Q: What is the target, and where does the binder sit?

A: It is an MmcQ/YjbR family DNA-binding protein from Maricaulaceae. A helical minibinder of 92 residues lies across a site of loops, strands and helices, where aromatic side chains mix with positively charged ones. All structures and binding changes here are computational predictions, not observations.

Q: The target sequence is: MHKDLPELIAYALTLPEASEHHPWGDIAIKVGGKKTFVFMSGGRSGTGCAITAKLPESGQAVLSVHEFASPAGYGLGKSGWVYACFEEGEDAPVELLKGWIDESWRAIAPKALVKAFSAGVQPR

The starting binder is: SREERFRRAIRLLKRALRRVKDREAFEKIRYYVREALEVEGDDAKMFLAFVAEELEKAGLLSPELFELIENISDAYLDILFEELDEFVEKRQ

In silico complex, binder last:
């Protein structure tokens, strides 16, 4: 497992109603046990740090600024999901990716849950 | 017509799905189909894009199939995923 991947998984699981699932051996983090808000894996090599998250607010800026980011999906329309992968030996930008995880959770989680979390928990 | 193109898209999708040999690829597709049933609009279309990506990796995404699913009307997405879900669950 890539050295930065465990920290990202742990961070995602701090979000309200988050749970970890392994539908094909990779990682899908769901909110409320139903909707996946982030996919993580070792990437194509199996030893990297790959993440796919929904970024309706920051996605266009991320895609324009960061060479490591690409639109998820086979170019079929605008989904808002962004993919990145960091190889074994590369440092992943963990603080940036935690921001992706936060944004994705807010985009996918029920609005009442997001509102309750924003009122009761300080963002890091 | 729009309906005829939709029905052809379904036929071509099912044909491609029958040819998926890799178990991990098939399990990814099954998961995306199930996830798509829980969402609407652009999110559902994103899961269709993920299915297409797995088919492309397997060499099973023809140019015709890609064009058909790229142009599927949002009105047909619920029906499409209901039919795909029934199809992939029967294959298990």
């Amino acid at each position: 497992m890539h050295k930065d991947l465990p920290e990202l998984i742990a961070y995602a699981l701090t979000l309200p109603e988050a749970s970890e699932h392994h539908p094909w051996g990779d990682i899908a983090i769901k909110v409320g046990g139903k909707k996946t808000f982030v996919f993580m894996s070792g990437g194509r090599s199996g030893t990297g740090c790959a993440i796919t998250a929904k970024l309706p607010e920051s996605g266009q800026a991320v895609l324009s600024v960061h060479e490591f980011a690409s639109p998820a999906g086979y170019g079929l329309g605008k989904s808002g999901w962004v993919y990145a992968c960091f190889e074994e030996g590369e440092d992943a930008p963990v603080e940036l990716l935690k921001g992706w995880i936060d944004e994705s959770w807010r985009a996918i989680a029920p609005k009442a849950l997001v509102k309750a979390f924003s009122a009761g928990v300080q963002p890091r | 017509s729009r309906e005829e193109r939709f029905r052809r898209a379904i036929r071509l999708l099912k044909r491609a799905l029958r040819r998926v040999k890799d178990r991990e690829a098939f399990e990814k597709i099954r998961y995306y189909v199930r996830e798509a049933l829980e969402v609407e609009g652009d999110d559902a279309k994103m899961f269709l894009a993920f299915v297409a990506e797995e088919l492309e990796k397997a060499g099973l995404l023809s140019p015709e199939l890609f064009e058909l699913i790229e142009n599927i009307s949002d009105a047909y997405l619920d029906i499409l995923f209901e039919e795909l879900d029934e199809f992939v669950e029967k294959r298990q």

Take residues as the binder's unless marked as the target's, and compare each step with the working design, the best so far. Does D43W, in helix 3, leave binding intact?

A: No, it is predicted to impair binding. D43 forms a salt bridge with target K54, which a bulky, neutral tryptophan cannot do. The variant has no reliable pose, so its new contacts are unknown.

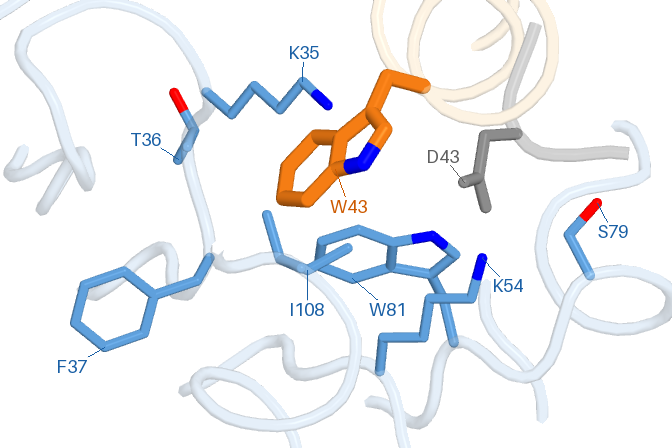
D43W near target K35, T36, K54 and W81, with the old side chain gray, the new one orange and target residues blue. Dashes in these pictures mark polar contacts in a single prediction; the text goes by what most predictions agree on, which may be fewer bonds.

Q: Which way does F50Y, also in helix 3, shift affinity?

A: Neither way; predicted affinity is about the same. Tyrosine keeps the contact with target F39 but loses target A72 and G73. The added hydroxyl brings no evident benefit, and F50 stays.

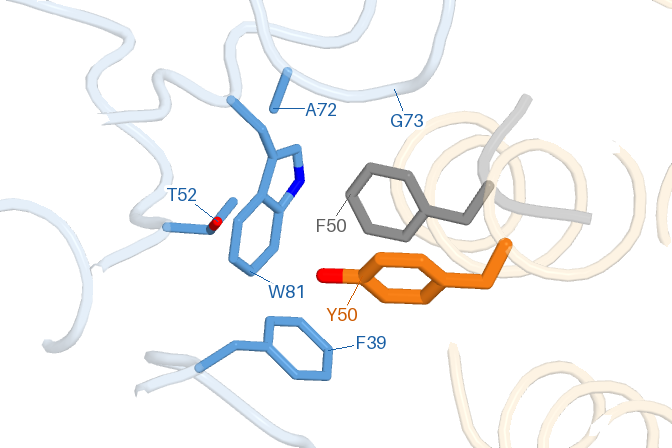
F50Y beside target F39, A72 and G73.

Q: Does Y31F/K45Q outperform the working design?

A: Yes, it is predicted to bind better, and both edits carry forward. In helix 2, F31 gives up a hydrogen bond to target T36 but still rests against target P23, W24, K30 and F39. In helix 3, K45 has no lasting contact, while Q45 grazes target L76 and K78. Removing a positive charge near a target lysine may help, but neither edit is tested alone.

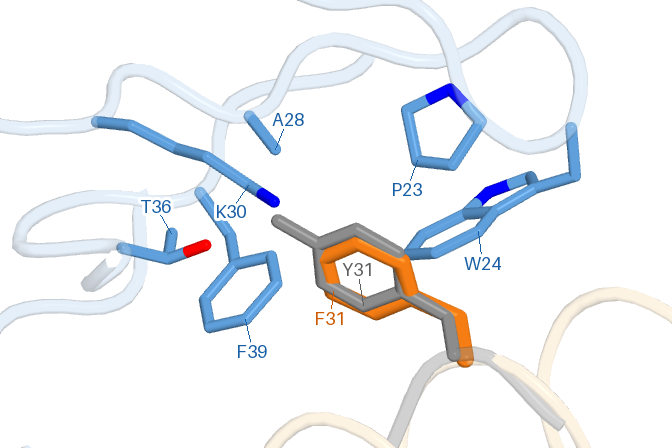
Y31F among target P23, W24, K30, T36 and F39.

Q: Is F31R/F66E an improvement or a regression?

A: Neither; modelled binding is on par, so the pair is not kept. R31 retains only target W24, and position 66, in helix 4, keeps target Y74 but loses target L76. The binder shifts, breaking the salt bridges from E35 and D43. New hydrogen bonds, from D42 to target W81 and from D43 to target T36, may compensate.

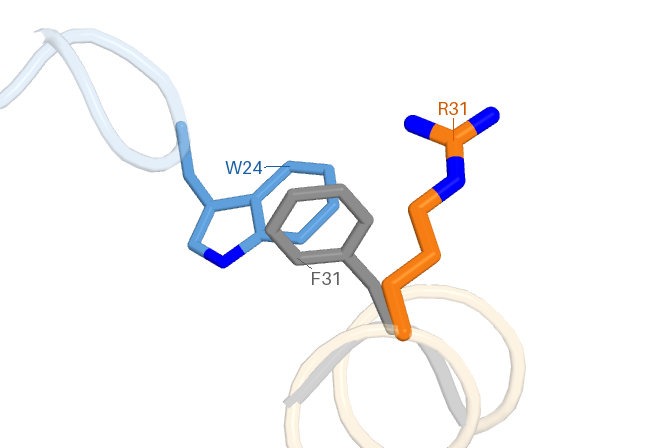
F31R beside target W24, with the old binder laid onto the new pose.

Q: Is complex formation favoured or disfavoured by F47V, in helix 3?

A: Neither, in the prediction, and F47 stays. The smaller valine loses the contact with target F39. Again the binder moves, exchanging the same salt bridges for hydrogen bonds to target W81 and T36, which suggests it has two comparable ways to sit.

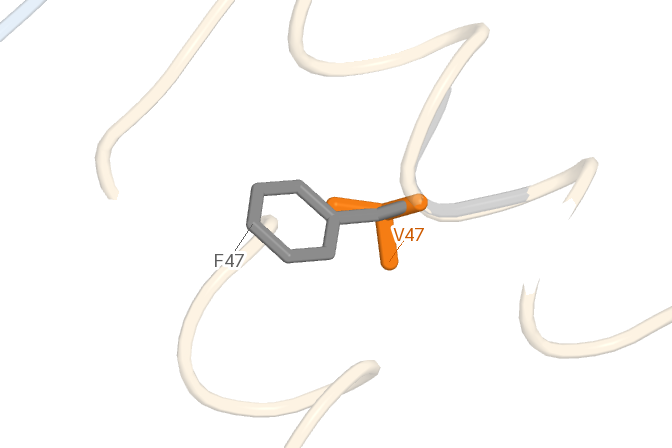
F47V, with the old binder laid onto the new pose and no target residue close enough to draw.

Q: Does D43Q leave binding intact?

A: Yes, and it improves predicted binding, so it joins the working design. D43 bonds with target K54 and W81, whereas Q43, in a shifted pose, lies against target K35 and hydrogen-bonds to the backbone of target T36. D42 gains a hydrogen bond to target W81, and Q45 one to the backbone of target Y74, though F31 leaves target P23 and W24. A flexible polar side chain seems to fit where tryptophan does not.

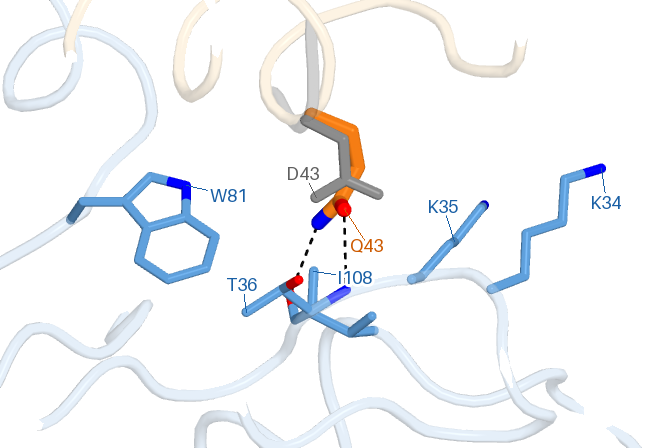
D43Q near target K35, T36 and W81, with the old binder laid onto the new pose.

Q: In which direction does D42E, next door in helix 3, move affinity?

A: Downward; affinity is expected to drop. D42 forms a salt bridge with target K54, hydrogen-bonds to target W81 and nestles against target S79 and W81. Glutamate keeps both bonds but leans on the lysine instead. Its extra carbon probably spoils the close fit.

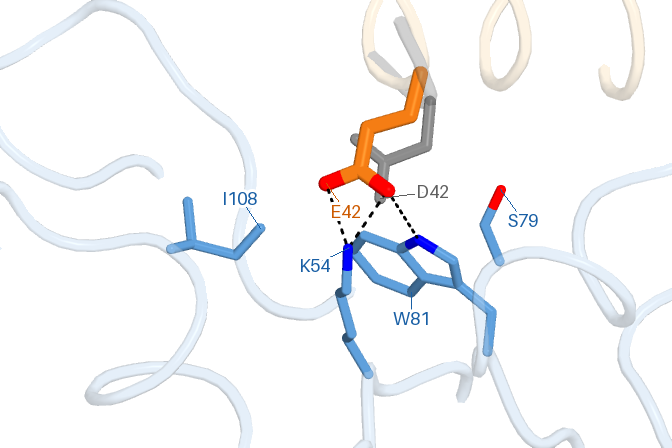
D42E among target K54, S79, W81 and I108.

Q: Is it fair to say Q43S/E70L outperforms the working design?

A: No, its predicted binding is far weaker. Serine still hydrogen-bonds to target T36 but no longer reaches target K35. In helix 4, leucine keeps touching target Y74 but cannot make E70's hydrogen bond to that backbone, and Q45 loses its own. Either edit could be responsible.

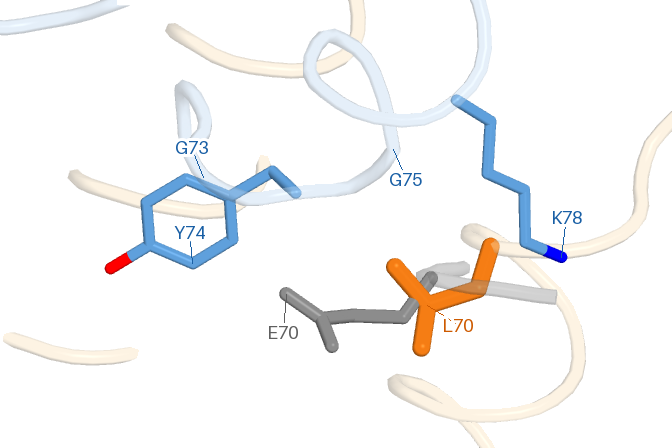
E70L beside target Y74, G75 and K78.

Q: Is E70W alone an improvement or a regression?

A: A large regression in computed binding. Tryptophan covers target Y74, G75 and K78 but loses the hydrogen bond to the Y74 backbone, and packing elsewhere rearranges. Broader contact apparently cannot replace an acidic side chain near target K78.

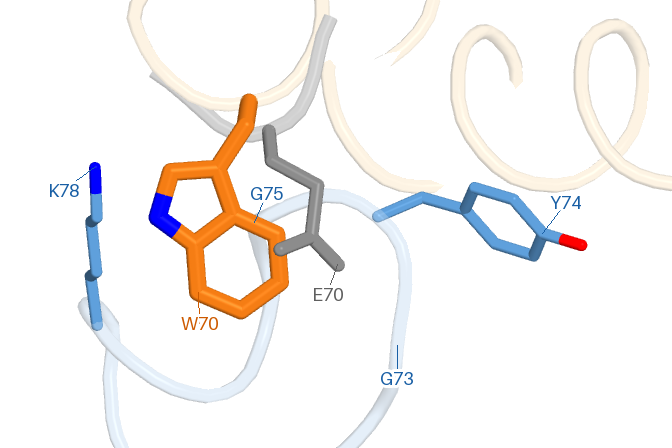
E70W beside target Y74, G75 and K78.

Q: Does D42W favour or disfavour the complex?

A: It strongly disfavours it in the prediction, and no dependable pose emerges. The acid that pairs with target K54 is gone, and the large ring may not fit beside target S79 and W81.

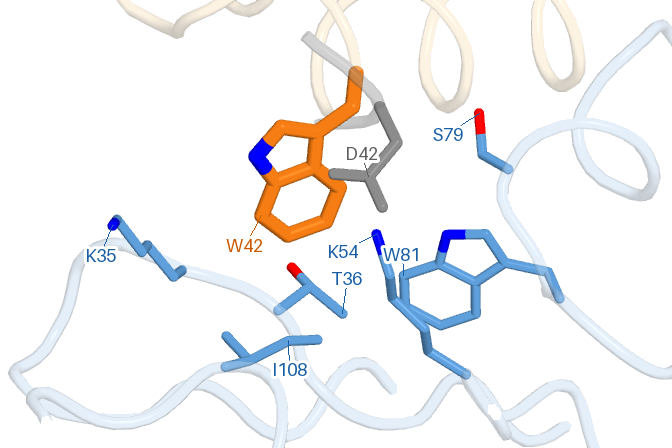
D42W near target K54, S79, W81 and I108.

Q: Does D42N leave binding intact?

A: No, predicted binding falls sharply. Asparagine is about the size of aspartate but neutral, and it only brushes target K54, W81 and I108, without the salt bridge or hydrogen bond. Together, the edits here suggest that charge matters most, and length next.

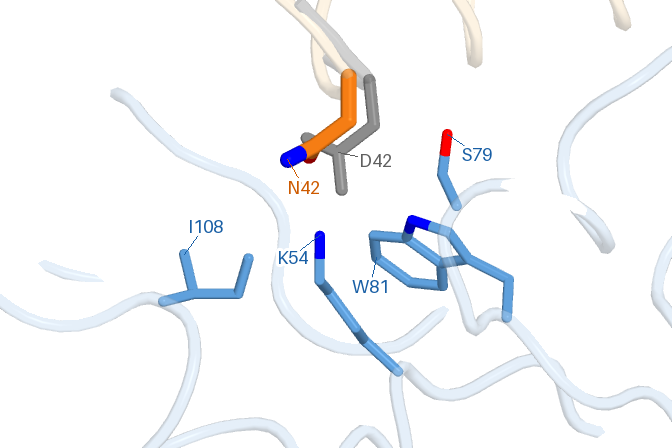
D42N among target K54, S79, W81 and I108.

Q: Which way does E56H, in helix 3, shift affinity?

A: Upward, by prediction, and the edit is kept. E56 has a salt bridge with target R44 and a hydrogen bond to target Y74. Histidine rests against that arginine and hydrogen-bonds to it, while E53 takes over both of E56's former bonds. Engaging the arginine with two residues may explain the gain, even though E70 loses its bond to the target Y74 backbone.

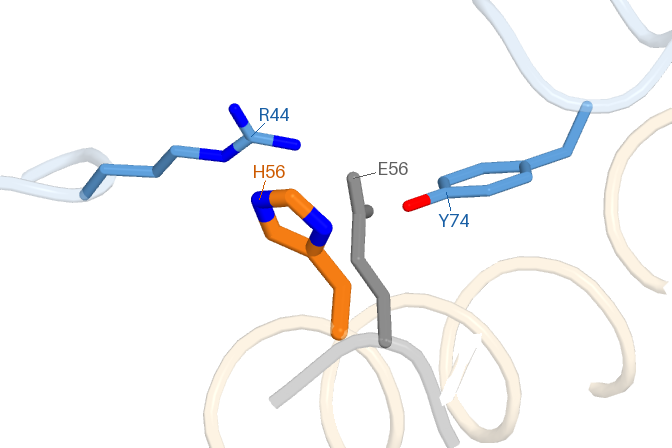
E56H beside target R44 and Y74.

Q: Does A52W/H56W outperform the working design?

A: No, it is expected to bind less well. W52, in helix 3, touches target Y74 as alanine does, while W56 stays against target R44 without the hydrogen bond. Q45, E53 and L61 each lose a contact with target Y74, perhaps through crowding, though the two edits cannot be separated.

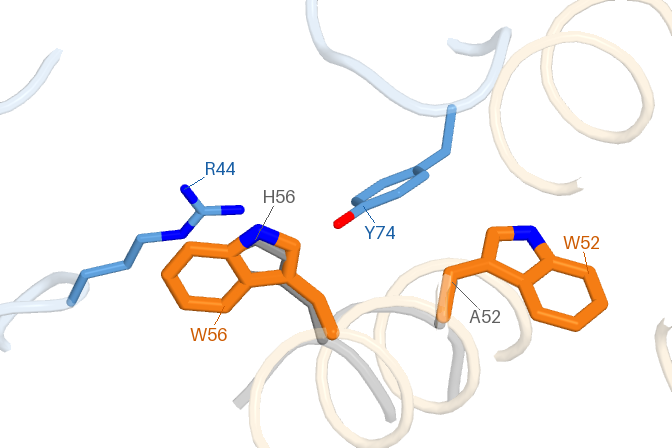
A52W/H56W beside target R44 and Y74.

Q: Is E53Q, in helix 3, an improvement or a regression?

A: A regression in modelled binding. Glutamine still touches target Y74 but loses the hydrogen bond to it and the salt bridge with target R44. H56 also stops leaning on that arginine, so the negative charge appears to organize this patch.

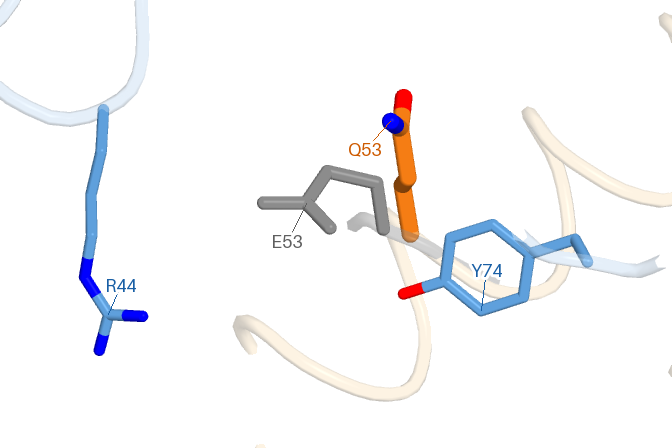
E53Q beside target R44 and Y74.

Q: Is complex formation favoured or disfavoured by V39F/F66K?

A: Favoured, according to the prediction, and both edits carry forward. In a binder loop, V39 only skims target K34, whereas phenylalanine lies against target K34 and K35, whose long carbon chains can cushion a ring. K66 keeps F66's contact with target Y74, while E35 loses its salt bridge with target K30. The new loop packing is a plausible cause, but no variant isolates it.

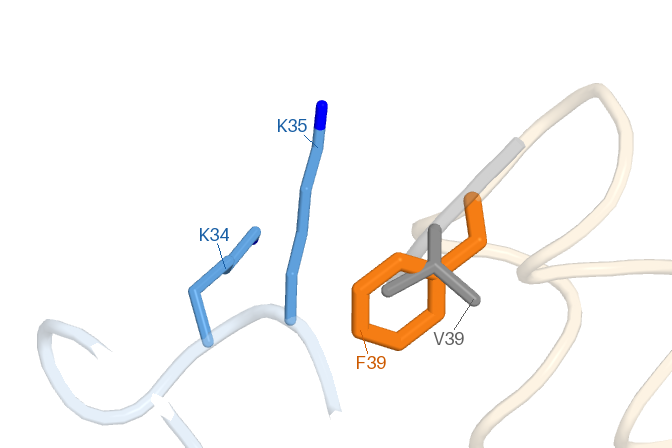
V39F beside target K34 and K35.

Q: Does E38Q/A49I leave binding intact?

A: No, predicted binding is much weaker. In helix 2, Q38 loses a negative charge and a faint contact with target K34. In helix 3, isoleucine adds target L76 to alanine's contact with target Y74, but E53 loses its hold on that tyrosine. The added bulk, the lost charge or both may be the cause.

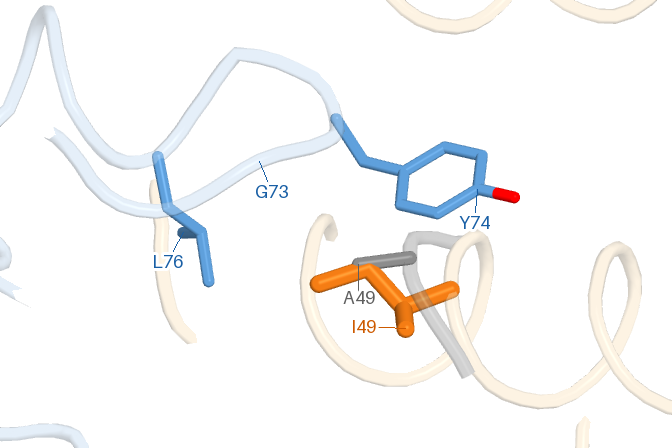
A49I beside target G73, Y74 and L76.

Q: Which design is best overall?

A: The one carrying Y31F/V39F/D43Q/K45Q/E56H/F66K. It is predicted to bind far better than the start, with a confidently modelled interface.

Its sequence is: SREERFRRAIRLLKRALRRVKDREAFEKIRFYVREALEFEGDQAQMFLAFVAEELHKAGLLSPELKELIENISDAYLDILFEELDEFVEKRQ

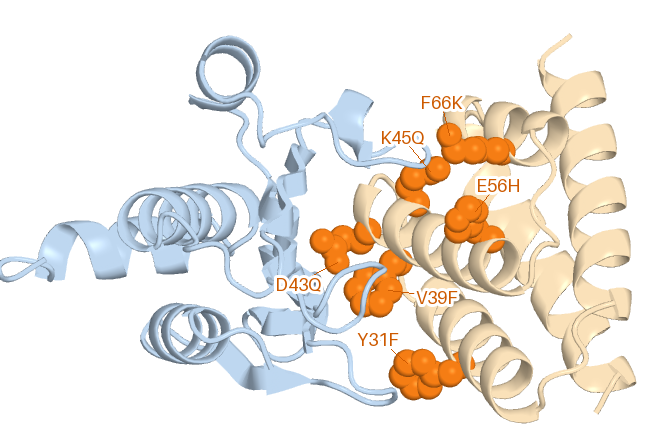
The final complex, with the target pale blue, the binder pale orange and side chains that differ from the start as orange spheres.

Q: What does this target want from a binder?

A: The predictions favour an interface built on helix 3, with two well-placed acids: a short D42 for target K54 and W81, and E53 for target R44 and Y74. Beside them, they prefer hydrogen-bonding side chains, Q43 at the target T36 backbone and H56 at target R44. Q45, A49, A52 and E70 help surround target Y74. Binder rings at 31, 39 and 50 cover target W24, K34 and K35, and F39 respectively, though their individual worth is less certain.

The predictions argue against neutralizing 42 or 53, lengthening 42, placing tryptophan at 42 or 43, or making 70 hydrophobic. Extra bulk at 49, 52 or 56 also looks risky, although that evidence comes only from paired edits.